Stepwise substitutions in a nanobody against an LTXXQ motif protein

The target was an LTXXQ motif family protein from Rhizobiaceae.

Target sequence: MMRSLLSPAAQLSRTEDARRQTQKQLQIIERQITRRMTAILPQIARRQSGYRRGKAPDGRTLLERYRANLAGITAERQPEVDALSRRLARQEAAIAALRDRLSLSEAYPHTNREG

Starting nanobody, numbered sequentially rather than by an antibody scheme: QVQLVESGGGLVQAGDSLRLSCAASGRTFSFYDMGWFRQALGKEREFVAVISSIGGPTYYTDSVKGRFTISRDNAKNTVYLQMNSLKPEDTAVYYCARRPAYVLTDFLTPESYDYWGQGTQVTVSS

Here is the predicted structure of the unmutated complex.
């Protein structure tokens, strides 16, 4: 199949597939961040419970440590997330344009189902 | 560009419950912390609650602890605020806000949030 001669319906289908792959890439990054934070939780909790005989750890301090780690881990992946987000935006704009073209084609009475 | 749309506000009696929802448009919702603020007539906007991007730890202002619960559904791009045992002093416009998870600025600071909803009114009569 010659790519430069694809119909709008075929172009739409291929672009929707590409969008799904971009979304999957973002989900993988989310899962990787979640896994790293889950691995860090016992370390953060152990430091908070280091004195077992007299004092409970400060809840504010535990939250601050958790958020600092999450911020650092997120920052490492943010360039990838930003690039994928921009790609996703371009794909969604292309999908909207192709859907408009197909909707206009369907507005004419002599145009039947094409595919 | 991100839009945040709050819903679920209304007029209720003291002791009642309400559940606020905030639907986020756009992409990458799971990479942002989400917060609720409120503003009573004639007062400054104040922090209510925050939840981290991956649904981990939450934090609440003292006046709502034990009564309000923040939660999120990353599959639906939505954050919630369950408000129980409502009091007249909870009367305010409630705003949903988001902040990047990588920002180290204190989450109590409104300036650390990059997008805000238009707000939903909650009125609690005595």
């Amino acid at each position: 199949m010659m790519r430069s001669l694809l119909s709008p319906a075929a172009q739409l289908s291929r672009t929707e597939d590409a969008r799904r792959q971009t979304q999957k890439q973002l989900q993988i990054i989310e899962r990787q961040i979640t896994r790293r934070m889950t691995a860090i939780l016992p370390q953060i909790a152990r430091r908070q419970s280091g004195y077992r005989r007299g004092k409970a750890p400060d809840g504010r301090t535990l939250l601050e440590r958790y958020r600092a780690n999450l911020a650092g881990i997120t920052a490492e992946r943010q360039p990838e997330v930003d690039a994928l987000s921009r790609r996703l935006a371009r794909q969604e704009a292309a999908i909207a344009a192709l859907r408009d073209r197909l909707s206009l084609s369907e507005a004419y009475p002599h145009t039947n189902r094409e595919g | 560009q991100v839009q945040l749309v709050e819903s679920g506000g209304g007029l209720v009696q003291a002791g009642d419950s309400l559940r606020l929802s905030c639907a986020a448009s756009g992409r990458t919702f799971s990479f942002y912390d989400m917060g609720w603020f409120r503003q009573a007539l004639g007062k400054e906007r104040e922090f209510v609650a925050v939840i981290s991007s991956i649904g981990g730890p939450t934090y609440y202002t003292d006046s709502v602890k034990g009564r309000f619960t923040i939660s999120r559904d990353n599959a639906k791009n939505t954050v919630y605020l369950q408000m129980n045992s409502l009091k007249p002093e909870d009367t305010a416009v409630y705003y949903c806000a988001r902040r990047p998870a990588y920002v180290l600025t204190d989450f109590l600071t409104p300036e650390s949030y990059d997008y805000w909803g238009q707000g939903t009114q909650v009125t609690v009569s005595s």

All structures here were predicted, and every binding outcome was computed from them rather than measured.

The first mutant carried F107→D in CDR3, where phenylalanine had packed against target L63 and R67. Predicted binding was about the same, so the starting design remained the reference for comparison. The aspartate formed salt bridges with target R60 and R67 but left L63, suggesting an even trade of hydrophobic contact for charge pairing.

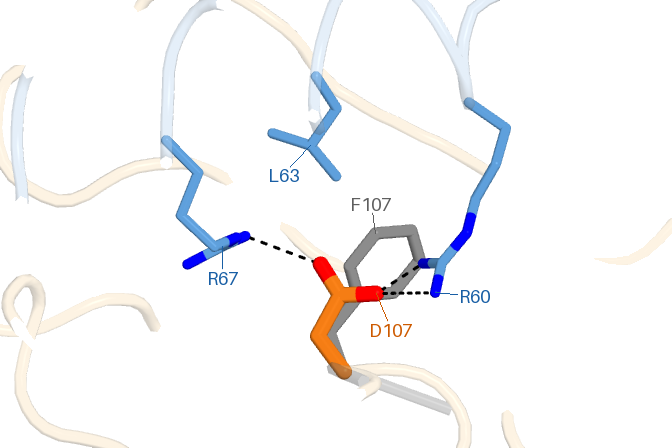
F107→D beside target R60, L63 and R67, with the old side chain gray, the new one orange and target residues blue. Throughout, dashed lines are the polar contacts of just the one model drawn; the text follows the consensus of the predictions, so the two can differ.

R27→L/P57→V changed CDR1 and CDR2 together. Binder R27 had lain against target L88 and formed a salt bridge with E92, while P57 had touched target L63 and Y66. Predicted binding was weaker, and the pair was dropped. The mutant could not be placed on the target with confidence, so its contacts were unknown and neither substitution could be singled out.

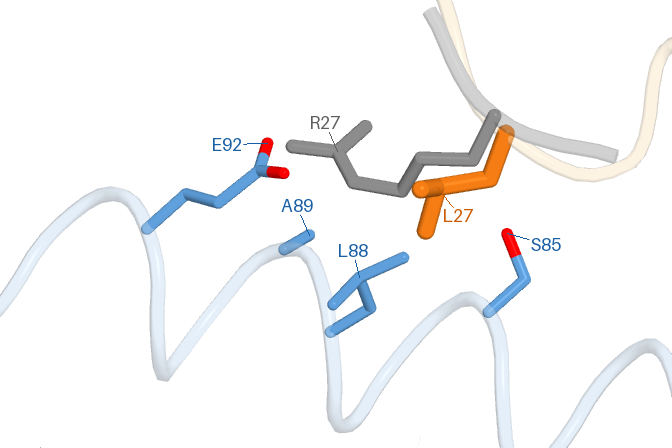
R27→L laid onto the earlier design's pose, near target S85, L88, A89 and E92.

R99→L replaced a CDR3 arginine that sat close to another positive charge, target R67. This was computed to be highly favorable, and the mutant became the reference. Leucine packed against R67, probably relieving repulsion while offering a nonpolar surface to the arginine's long stem. In CDR2, S52 and S53 now engaged target Y66 and I54 reached target L41, although some packing elsewhere was lost.

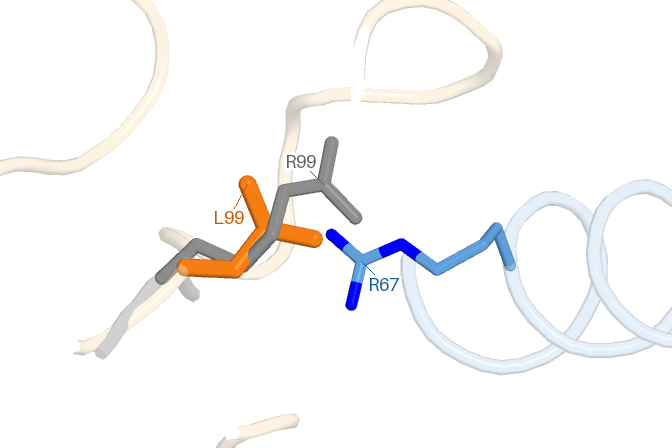
R99→L beside target R67, with the old binder laid onto the new pose.

Next, S52→A removed the hydroxyl from a CDR2 serine resting on target Y66. Predicted binding was much weaker, and the serine stayed. Alanine still touched Y66, while binder A101 lost contact with target T74. These modest shifts did not explain so large an effect.

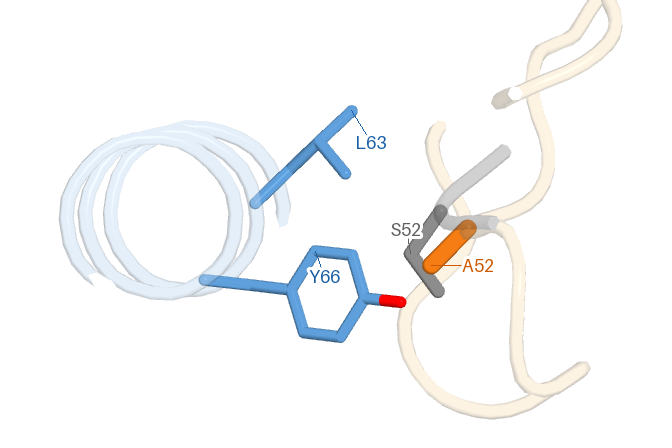
S52→A near target L63 and Y66.

In CDR3, V103→P altered a residue whose backbone had hydrogen-bonded to target R67. Predicted binding hardly moved, and the reference was retained. Proline made no stable target contact, but the backbone of binder T105 picked up a bond to R67, perhaps compensating.

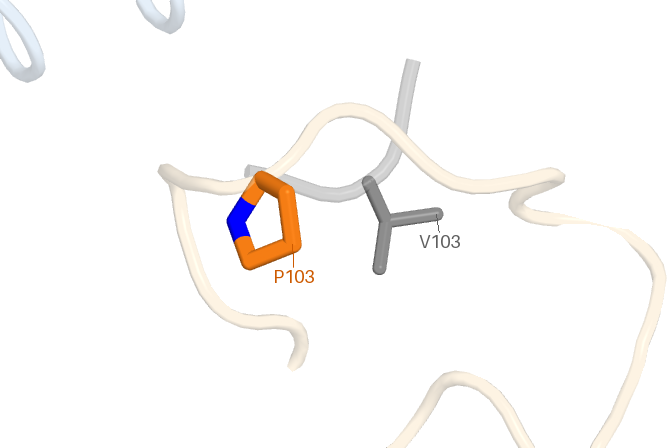
V103→P with the old binder laid onto the new pose and no target residue close enough to draw.

S52→A/P57→I paired two CDR2 substitutions. S52 had rested on target Y66, and P57 on target L41, L62, L63 and Y66. The combination was computed to be favorable and became the reference, joining L99. Alanine stayed on Y66, isoleucine covered L62, L63 and Y66, and binder D33 gained packing and a hydrogen bond with Y66, though CDR1 lost some other contacts. Because S52→A alone had been strongly unfavorable, the gain presumably depended on isoleucine, whose branched side chain may have suited this hydrophobic patch. Whether it needed the alanine was not tested.

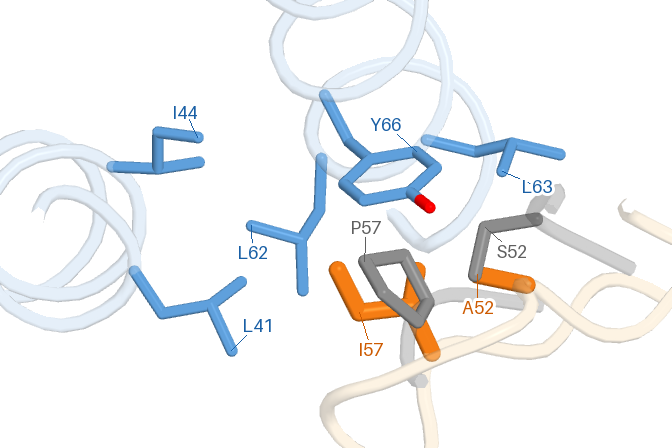
S52→A/P57→I among target L41, I44, L62, L63 and Y66.

Y102→W enlarged a CDR3 residue that only grazed target A71 in this reference. The computed effect was neutral, and tyrosine was kept. Tryptophan likewise just brushed A71, so the larger ring apparently found nothing more to cover.

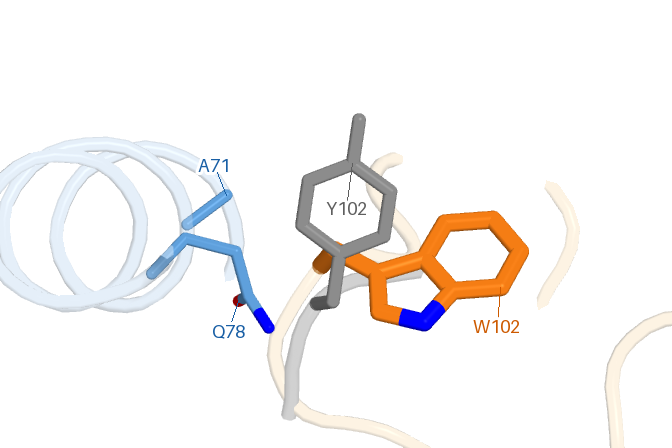
Y102→W near target A71 and Q78.

With Y32→T, CDR1 lost an aromatic ring that had lightly touched target E30. Predicted binding weakened, so the substitution was discarded. Threonine made no lasting target contact. The tyrosine may have mattered for its reach toward E30 or for supporting the loop.

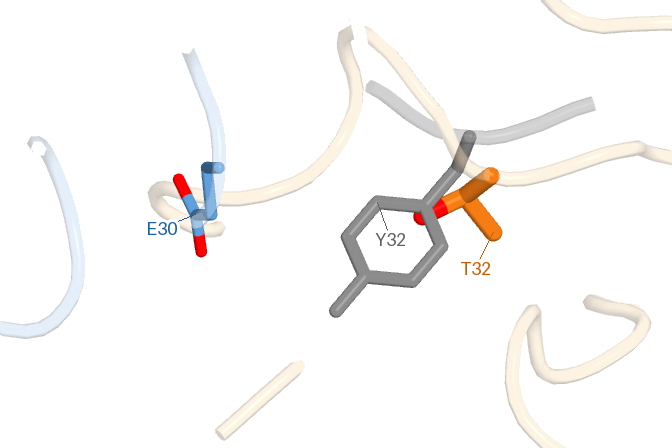
Y32→T near target E30.

F31→L/Y32→D replaced neighboring CDR1 aromatics, F31 having packed on target E30 and I33 and Y32 having skimmed E30. The pair was computed to be unfavorable and was not kept. Leucine shifted to target I33 and T34, and aspartate held no contact. Other CDR1 residues gained contacts, but binder D33 let go of target Y66. A negative charge near E30 could also have hurt, though the two effects could not be separated.

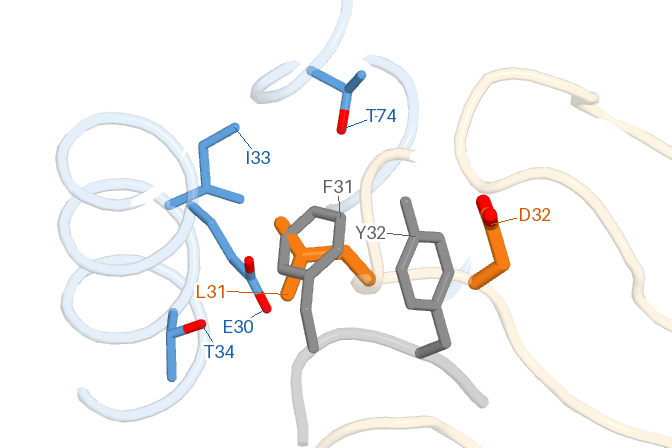
F31→L/Y32→D with target E30, I33, T34 and T74.

Y32→L/Y59→F again changed the tyrosine at the edge of target E30, along with a CDR2 tyrosine lying on target G59 and R60. Weaker binding was predicted, leaving the reference in place. Leucine had no steady partner, phenylalanine retained only R60, and binder F107 lost target E64. The result fitted a preference for tyrosine at position 32, but the missing hydroxyl at 59 might have contributed.

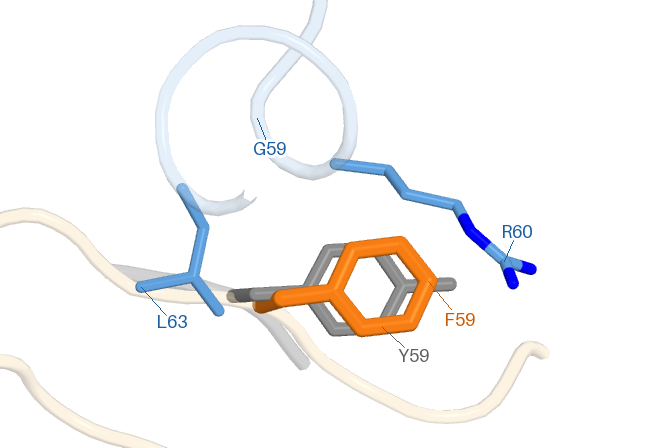
Y59→F beside target G59, R60 and L63.

A52→L put a bulkier residue where alanine had sat against target Y66. This was computed to be unfavorable, and alanine remained. Leucine reached both target L63 and Y66, but binder D33 and I57 lost their hold on Y66. The larger side chain probably crowded its neighbors off the ring.

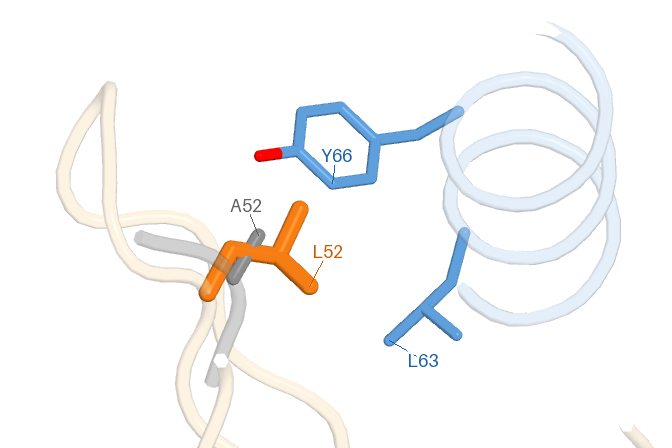
A52→L against target L63 and Y66.

F31→L was then made alone, replacing the ring that packed on target E30 and I33. Predicted binding was weaker, and phenylalanine was retained. Leucine touched the same residues, yet binder D33 again lost target Y66, as in the earlier mutant containing F31→L. Despite new contacts elsewhere, this suggested that the ring helped position CDR1.

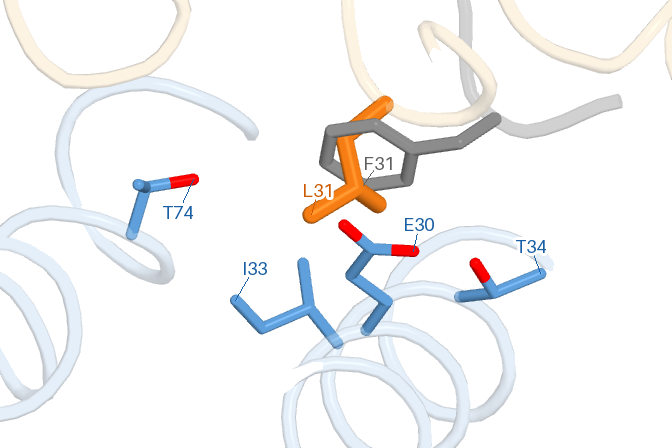
F31→L with target E30, I33, T34 and T74.

V50→L lengthened a CDR2 residue that had scarcely reached target L63. Predicted binding was essentially unchanged, and the substitution was left out. Leucine and binder Y59 now packed on L63, while binder F107 exchanged target E64 for R60. The extra packing seemed to rearrange this patch without benefit.

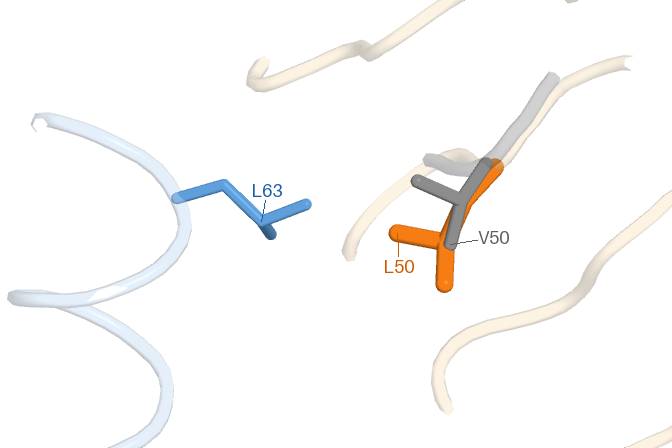
V50→L beside target L63.

V103→P returned, now with A52 and I57 present; the valine backbone still hydrogen-bonded to target R67. Predicted binding was stronger, and this mutant became the reference. Proline only brushed R67, but neighboring binder Y102 settled onto target A71, T74 and A75. Proline restricts the backbone and may have held CDR3 in a better-fitting shape. Its earlier neutral result indicated that the benefit depended on the rest of the design.

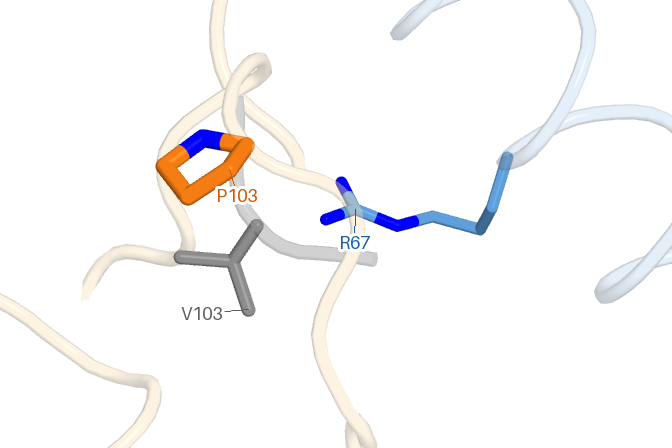
V103→P near target R67.

P103→I exchanged that proline, in marginal contact with target R67, for a branched side chain. The change was computed to be unfavorable, so proline stayed. Isoleucine grazed target R67 and A71, while binder Y102 lost A71 and A75 and binder L104 lost A71. This supported a role for proline in shaping the loop.

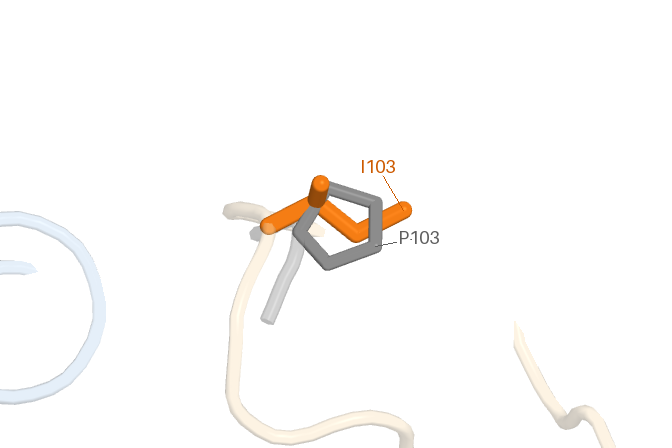
P103→I, with no target residue close enough to draw.

Y102→S removed a ring that by now lay across target A71, T74, A75 and Q78. Predicted binding stayed about level, and the reference stood. Serine touched only T74, and binder L104 lost target A71. The tyrosine's packing therefore seemed dispensable and was unlikely to explain the benefit of P103 by itself.

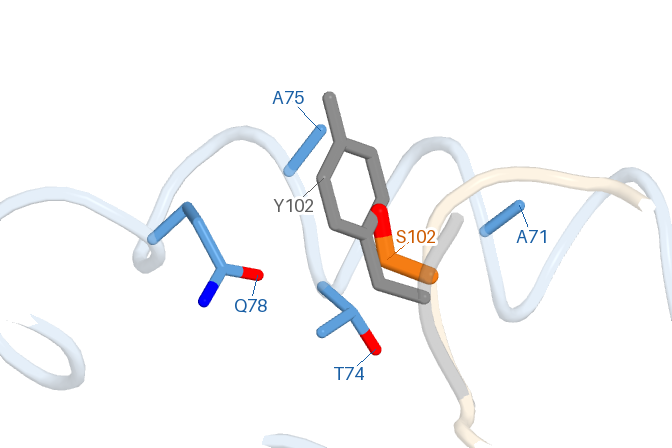
Y102→S beside target A71, T74, A75 and Q78.

The best design overall carried S52→A/P57→I/R99→L/V103→P. Its interface was modelled with confidence, and its predicted binding was far stronger than that of the starting nanobody.

Final sequence: QVQLVESGGGLVQAGDSLRLSCAASGRTFSFYDMGWFRQALGKEREFVAVIASIGGITYYTDSVKGRFTISRDNAKNTVYLQMNSLKPEDTAVYYCARLPAYPLTDFLTPESYDYWGQGTQVTVSS

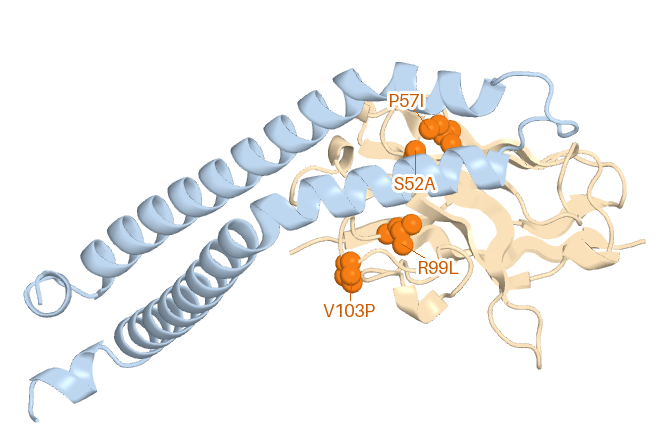
The final complex, with the target pale blue, the binder pale orange and side chains that differ from the start as orange spheres.

The predictions favored a binder organized around Y66 and R67 on the target's helical surface. Facing R67, they preferred nonpolar leucine to arginine at binder position 99, with binder D33 supplying a salt bridge. Around target Y66, they favored a small residue at 52, specifically alanine paired with isoleucine at 57, which also covered target L62 and L63. Binder D33 and S53 hydrogen-bonded to Y66, and binder I54 extended the packing to target M37, T38 and L41.

In CDR1, the models favored keeping aromatic F31 against target E30 and I33, along with Y32, which hydrogen-bonded to E30 in the final complex. In CDR3, they favored proline at 103 once the CDR2 substitutions were present. Binder positions 50, 102 and 107 tolerated the replacements tried without gaining from them. The changes to avoid, by these predictions, were a positive charge at 99, bulk at 52, alanine at 52 while 57 remained proline, and loss of either aromatic ring at 31 or 32.